# Substitutions in an antibody Fv designed against a nucleotidyltransferase domain-containing protein

The target is a nucleotidyltransferase domain-containing protein from Gammaproteobacteria.

Target sequence: MAGLERLADVYGFGSYFKGESNFNDIDILIVQNSNSFKSCKVAISLKKNLLARVDKVSVTMLSKSEESEVNFIEKASAKHLSPYNGKNLCEIIAAIEDISSVCK

Starting Fv, with heavy (H:) and light (L:) chains each numbered sequentially: VH: QVQLVQSGAEVKKPGSSVKVSCKASGGTSSVYSVHWVRQAPGQGLEWIGRIYVLGGRTNYNQKFKGRATITADKSTSTAYMELSSLRSEDTAVYYCARFDYSGDTVFIYWGQGTLVTVSS VL: QIQLTQSPSSLSASVGDRVTITCSASSSVNGIYWYQQKPGKAPKAWIYYTSSLASGVPSRFSGSGSGTDYTLTISSLQPEDFATYYCQQRNYLPRTFGGGTKVEIK

Computed backbone of the complex, before any changes:
Amino acid sequence: MAGLERLADVYGFGSYFKGESNFNDIDILIVQNSNSFKSCKVAISLKKNLLARVDKVSVTMLSKSEESEVNFIEKASAKHLSPYNGKNLCEIIAAIEDISSVCK
Amino acid sequence: QVQLVQSGAEVKKPGSSVKVSCKASGGTSSVYSVHWVRQAPGQGLEWIGRIYVLGGRTNYNQKFKGRATITADKSTSTAYMELSSLRSEDTAVYYCARFDYSGDTVFIYWGQGTLVTVSS
Amino acid sequence: QIQLTQSPSSLSASVGDRVTITCSASSSVNGIYWYQQKPGKAPKAWIYYTSSLASGVPSRFSGSGSGTDYTLTISSLQPEDFATYYCQQRNYLPRTFGGGTKVEIK
Repeated sequence: MAGLERLADVYGFGSYFKGESNFNDIDILIVQNSNSFKSCKVAISLKKNLLARVDKVSVTMLSKSEESEVNFIEKASAKHLSPYNGKNLCEIIAAIEDISSVCK
Repeated sequence: QVQLVQSGAEVKKPGSSVKVSCKASGGTSSVYSVHWVRQAPGQGLEWIGRIYVLGGRTNYNQKFKGRATITADKSTSTAYMELSSLRSEDTAVYYCARFDYSGDTVFIYWGQGTLVTVSS
Repeated sequence: QIQLTQSPSSLSASVGDRVTITCSASSSVNGIYWYQQKPGKAPKAWIYYTSSLASGVPSRFSGSGSGTDYTLTISSLQPEDFATYYCQQRNYLPRTFGGGTKVEIK
């Protein structure tokens, strides 16, 4: 087993992920899977990487408890893109836009 | 290991359409895109467009907008490129190229090419 | 769209020569991909993201660059390196290729 901890989950929502040609932003939700210091640091790092590398991206971050309180995923009809384990940035960015710049 | 196998060569008359297939075998990634690239005899590589399988988004080179249609059938792992209103200058080898993303790695695979000849 | 200009368009060199191919982008990009193509064959991914060699690519190949200016270098040309090399940017849509550099062995 790779032993990789699932630290966050990444979702897409809004018109871009619905396939609409007329979109303003690429809307991303990051849901932290725990309140641990490691999970928080990894989620913040992921947000910074997305903002630096994906044009027009808009990132919302919630903990699992915050998401449960507001029901963001259901209300936005958000699409799960990938778990994040701290080591799969290439796959995350590719799930958003066909960009290979961080891939080995 | 992904292997891409394209449909066979075609000879077409001007004004007709061609549909080229690209079947993947051995692929395990759910995050991938399929690009179509052509090469006229003695010429360089020209990007036609792509389909991004997660969500089905397509993008086309403006040169081909209105004439090229790229689709994918997930159940058969096959992508298609259809080019309509063919002209003699569309004579080229048409390639599919697949970009698989897994973890921190990208894997790039090319099909063998499909010669499309447009002549009266 | 991003225009990529490769230089030279062709070259002829002797076995053992150092060969440098350039790829200049019309505006800044974050890395360039290189493909090798031999006559009658599909292109092969050769160098990923400016400098990472694809599996099986000999260490005599290297890539470098940033912004608008990128290079592919062969430190000691071998007969099997006869091919056309294409650069590609993948940061913007439409994806664009350079015009190619044909390398011939004297």

All structures and outcomes here come from computational prediction, not from an assay.

## 1. H:S30R

H:Ser30, in CDR-H1, makes no consistent contact with the target. Replacing it with arginine is predicted to weaken binding, so the starting sequence remains the working design. The variant cannot be placed reliably on the target, leaving the cause unclear.

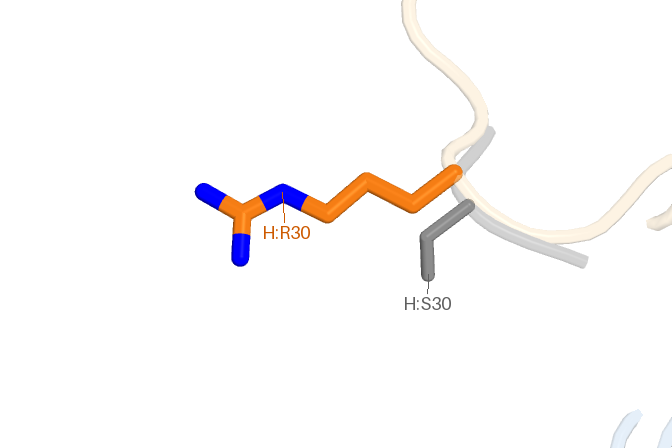
H:S30R overlaid on the earlier pose, with the old side chain gray and the new one orange; target residues, blue elsewhere, are too distant to appear. Throughout, dashed lines are the polar contacts of just the one model drawn; the text goes by what most predictions agree on, which may be fewer bonds.

## 2. H:Y52V

In CDR-H2, H:Tyr52 rests against target Ala94 and Ala95 and hydrogen-bonds to their backbone. With valine, predicted binding is greatly improved, and this becomes the working design. H:Val52 only grazes target Ala94 and Asp98, so its contacts do not explain the gain. The bulky ring may have hindered the fit of neighboring residues.

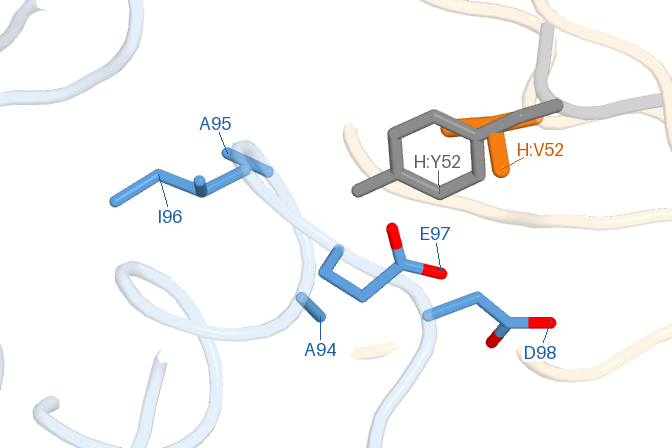
H:Y52V with target residues Ala94 through Asp98.

## 3. H:D104V

H:Asp104, in CDR-H3, lies against target Lys104, forming a salt bridge and a backbone-to-backbone hydrogen bond. Valine is predicted to be highly damaging and is not kept. No dependable pose emerges, but a branched hydrocarbon plausibly suits this polar contact poorly.

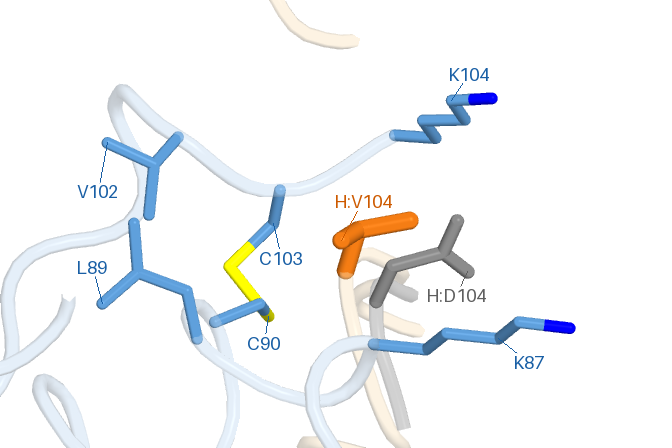
H:D104V overlaid on the earlier pose, near target Lys87, Cys90 and Lys104.

## 4. H:Y101M

H:Tyr101 of CDR-H3 packs against target Ala94, Ser100 and Cys103 and hydrogen-bonds to Asp98 and Ser100. Computed binding goes down sharply with methionine, and tyrosine stays. The resulting pose is uncertain, but methionine lacks both the flat ring and the hydroxyl that probably anchor this loop.

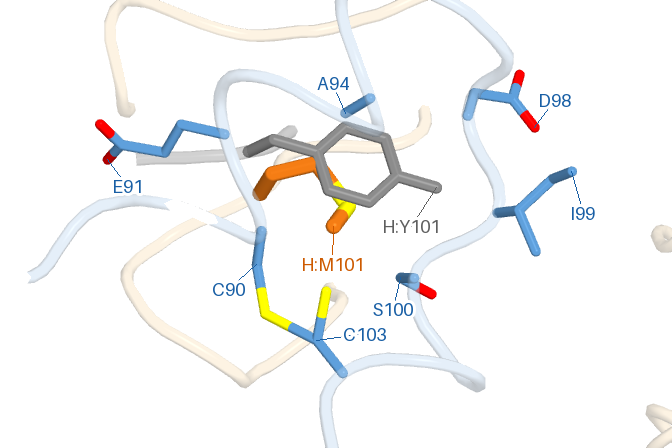
H:Y101M with target Ala94, Asp98, Ser100 and Cys103.

## 5. H:D104F

Phenylalanine replaces H:Asp104, the salt-bridge partner of target Lys104. The substitution is predicted to destabilize the complex severely and is set aside. Without a reliable pose, lost polarity and added bulk are only suggested causes.

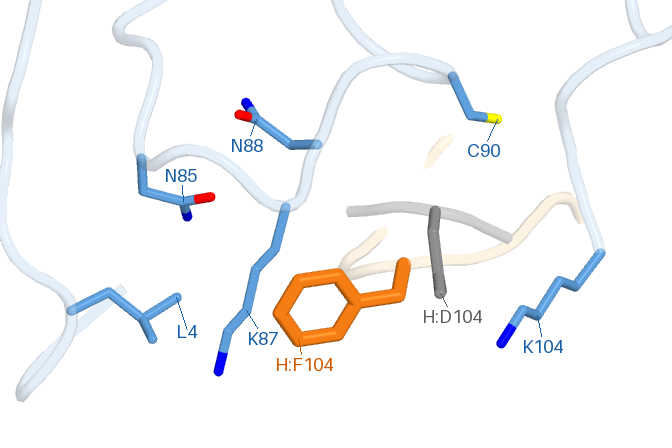
H:D104F overlaid on the earlier pose, near target Lys87, Asn88, Cys90 and Lys104.

## 6. H:S30R

Arginine again replaces H:Ser30, which still has no steady partner, now in a design carrying H:Val52. Predicted binding is improved, and the substitution is carried forward.

H:Arg30 forms a salt bridge with target Glu91, lies against Ser82, and hydrogen-bonds to Ser82 and the Leu81 backbone. H:Tyr101 also gains contact with target Cys90. Only H:Y52V separates this design from design 1, so the smaller residue may permit a fit in which arginine reaches these partners.

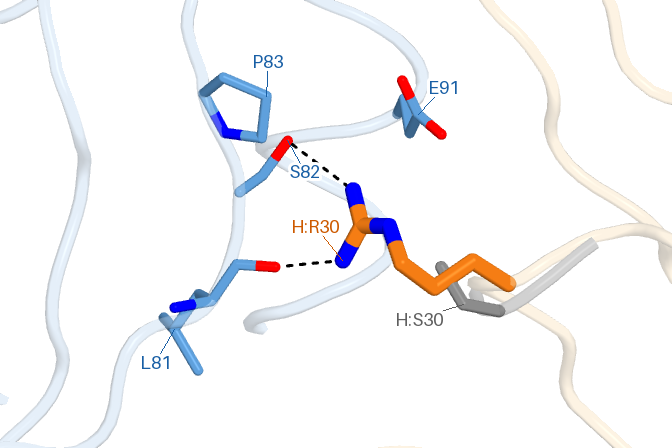
H:S30R with target Leu81, Ser82, Pro83 and Glu91.

## 7. H:D104T

H:Asp104, which holds target Lys104 through both side chain and backbone, becomes threonine. Predicted binding is reduced, and aspartate is retained.

The backbone bond survives, but the salt bridge and packing do not. Among other shifts, H:Gly103 loses its backbone-to-backbone bond with target Glu91, and H:Tyr101 its hydrogen bond to Asp98. Threonine resembles valine in shape, so its hydroxyl may explain the milder penalty, although the working design has changed in between.

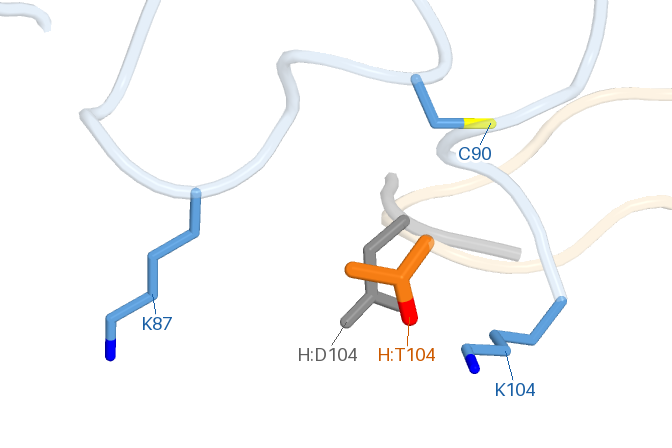
H:D104T with target Lys87, Cys90 and Lys104.

## 8. H:D104N

Asparagine keeps the shape of H:Asp104 but removes the charge that pairs with target Lys104. Predicted binding is essentially unchanged, and the working design stands.

H:Asn104 keeps the backbone bond, packs against target Cys90, and hydrogen-bonds to the backbone of Lys87, Leu89 and Cys90. These contacts may offset the missing salt bridge, suggesting that a compact polar group matters more here than charge.

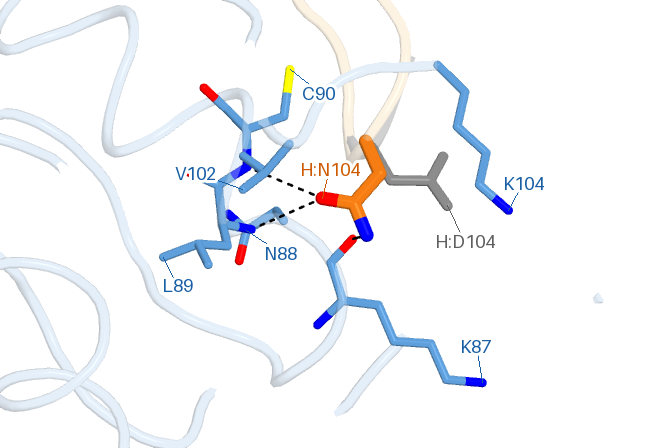
H:D104N with target Lys87, Leu89, Cys90 and Lys104.

## 9. H:V52N

H:Val52, now in light contact with target Ala94, Ala95 and Asp98, is exchanged for asparagine. The substitution is predicted to be tolerated, without benefit, and is not adopted. Asparagine likewise only brushes the target, at Ala94, Ala95 and Ile96. Modest size appears to count for more than polarity at this position.

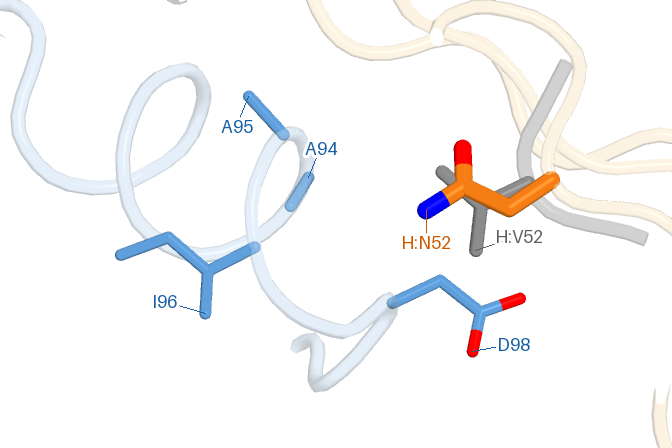
H:V52N with target Ala94, Ala95, Ile96 and Asp98.

## 10. L:R95Y

In CDR-L3, L:Arg95 forms a salt bridge with target Glu97 and a hydrogen bond to the Asp98 backbone. Tyrosine is predicted to weaken binding, so arginine stays.

L:Tyr95 bonds to the backbone of target Asp98 and Ile99 and rests on Ile99, but the salt bridge disappears. H:Arg57 and L:Tyr33 also lose hydrogen bonds to the target backbone. The added packing probably cannot replace a positive charge beside two acidic residues.

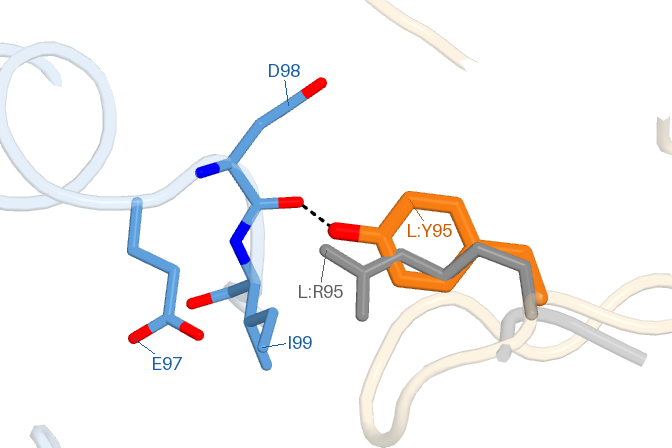
L:R95Y with target Glu97, Asp98 and Ile99.

## 11. H:D104I

Isoleucine takes the place of H:Asp104 opposite its partner, target Lys104. Computed binding goes down steeply, and the design is dropped. H:Ile104 loses every contact with that lysine and merely skims target Cys90. Together with valine and phenylalanine, it suggests that this site disfavors hydrophobic side chains across a range of sizes.

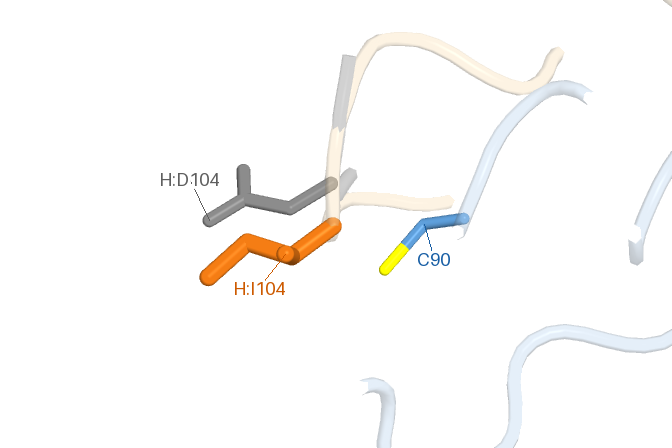
H:D104I near target Cys90, with the previous binder overlaid on the new pose.

## 12. H:Y101N

H:Tyr101 now contacts target Cys90, Ala94, Ser100 and Cys103 and hydrogen-bonds to Asp98. With asparagine, predicted binding is greatly reduced, so tyrosine is kept. The complex cannot be modelled with confidence. Since neither a small polar residue nor the flexible, nonpolar methionine stands in for tyrosine, the site probably needs its ring, its hydroxyl or both.

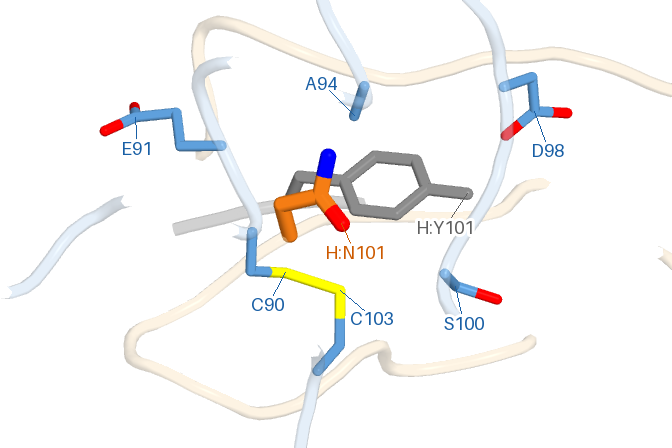
H:Y101N overlaid on the earlier pose, near target Cys90, Ala94, Asp98, Ser100 and Cys103.

## 13. H:V31I

H:Val31 of CDR-H1 sits against the target helix at Glu91, Ala94 and Ala95. Isoleucine leaves computed binding about level and is not carried forward. It covers the same three residues, so the extra carbon seems to add little. Elsewhere, H:Arg30 loses its salt bridge to target Glu91, and H:Arg57 its contact with Phe23.

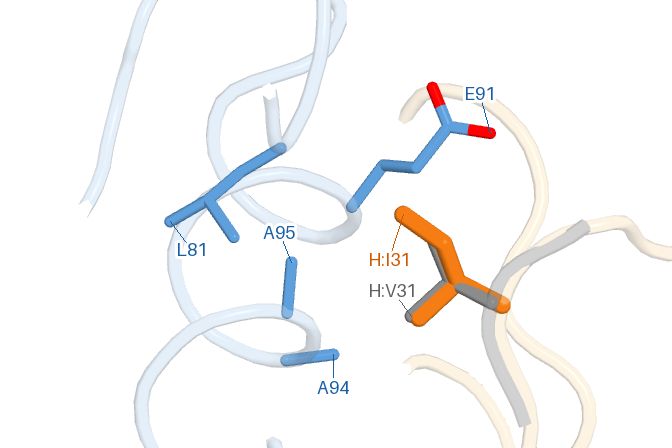
H:V31I with target Leu81, Glu91, Ala94 and Ala95.

## 14. L:Y49F

L:Tyr49, in CDR-L2, lies against target Ser101 and hydrogen-bonds to its backbone. Phenylalanine is predicted to be tolerated, with little effect either way, and the working design keeps tyrosine. The ring contact persists without the hydrogen bond, implying that the hydroxyl contributes little.

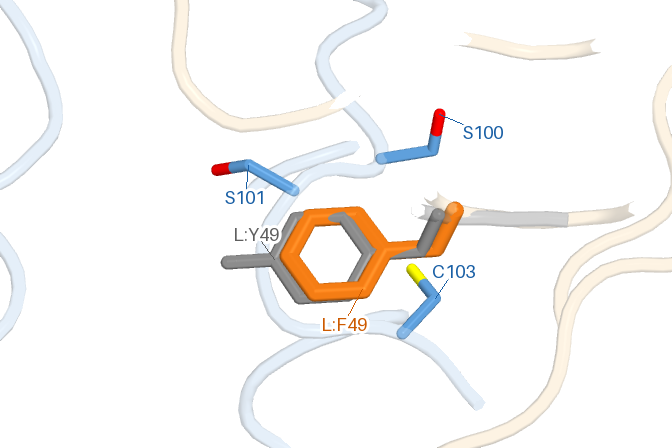
L:Y49F with target Ser100, Ser101 and Cys103.

## 15. H:S33E

H:Ser33 of CDR-H1 touches and hydrogen-bonds to target Asp98. Glutamate is predicted to destabilize the complex strongly and is discarded. No trustworthy pose is available, but a longer, negatively charged side chain would be expected to crowd and repel that aspartate.

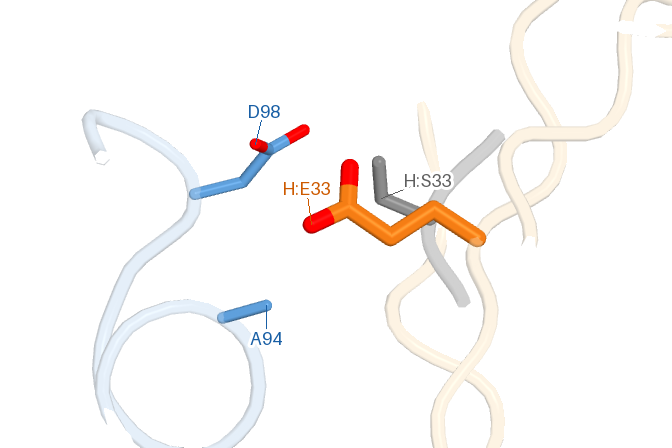
H:S33E with target Ala94 and Asp98.

## 16. H:G55I

H:Gly55, in CDR-H2, makes only glancing contact with target Lys79. Isoleucine is predicted to strengthen binding and joins the working design.

H:Ile55 packs against target Phe17 and Lys79, probably covering nonpolar surface on the ring and the lysine stem that glycine leaves open. Elsewhere, H:Arg50 and L:Arg95 gain hydrogen bonds to the backbone of target Glu97, while L:Arg95 gives up its salt bridge to that residue and H:Tyr101 its contact with Cys90.

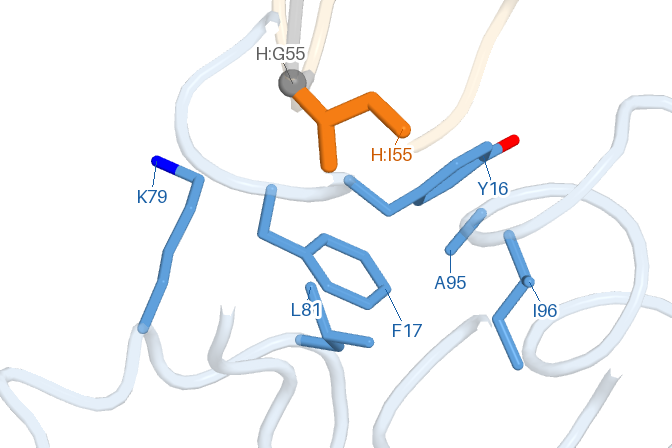
H:G55I with target Tyr16, Phe17, Lys79 and Leu81.

## 17. H:V106K

In CDR-H3, H:Val106 contacts target Ser100 and Cys103 and pairs backbone to backbone with Lys104. With lysine, predicted binding is about unchanged, and valine stays.

H:Lys106 preserves these contacts and adds a hydrogen bond to the backbone of target Lys104. Losses elsewhere, including the bonds from L:Tyr33 and L:Arg90 to target Ser100, may cancel any gain.

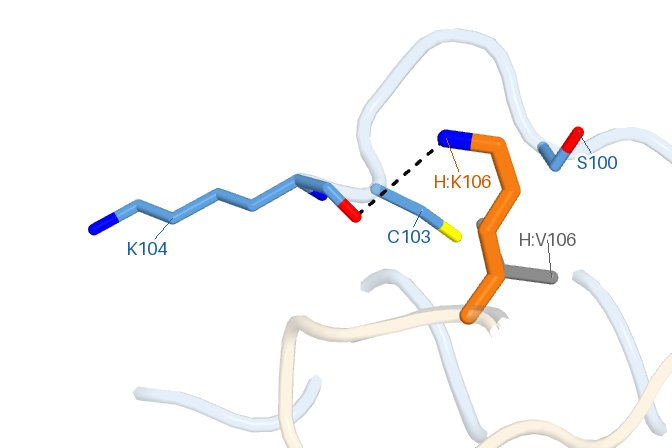
H:V106K with target Ser100, Cys103 and Lys104.

## The resulting design and what the target favors

The best design of the series carries H:S30R, H:Y52V and H:G55I. Its interface is confidently modelled, and its predicted binding is greatly improved over the start.

Final sequence: VH: QVQLVQSGAEVKKPGSSVKVSCKASGGTSRVYSVHWVRQAPGQGLEWIGRIVVLIGRTNYNQKFKGRATITADKSTSTAYMELSSLRSEDTAVYYCARFDYSGDTVFIYWGQGTLVTVSS VL: QIQLTQSPSSLSASVGDRVTITCSASSSVNGIYWYQQKPGKAPKAWIYYTSSLASGVPSRFSGSGSGTDYTLTISSLQPEDFATYYCQQRNYLPRTFGGGTKVEIK

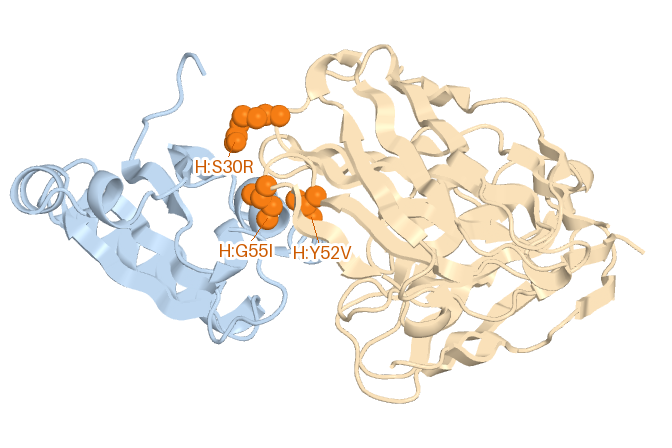
The final complex, with the target pale blue, the binder pale orange and the side chains that differ from the start as orange spheres.

The predictions favor positive charges and hydrogen-bond donors around target Glu97 and Asp98. H:Arg50, L:Arg90 and L:Arg95 supply the charges, and H:Ser33, H:His35 and H:Tyr101 add hydrogen bonds, although the roles of H:His35, H:Arg50 and L:Arg90 rest on modelled contacts alone. In CDR-H3, they favor tyrosine at H:101 and a compact polar residue, aspartate or asparagine, at H:104.

Around this core, the preferred choices are a modest side chain such as valine or asparagine at H:52, a nonpolar isoleucine at H:55 facing target Phe17 and Lys79, and arginine at H:30 once valine occupies H:52. There is some latitude at H:31, H:106 and L:49.

The predictions argue against a bulky tyrosine at H:52, glutamate at H:33, hydrophobic residues or threonine at H:104, methionine or asparagine at H:101, and trading the charge of L:Arg95 for tyrosine.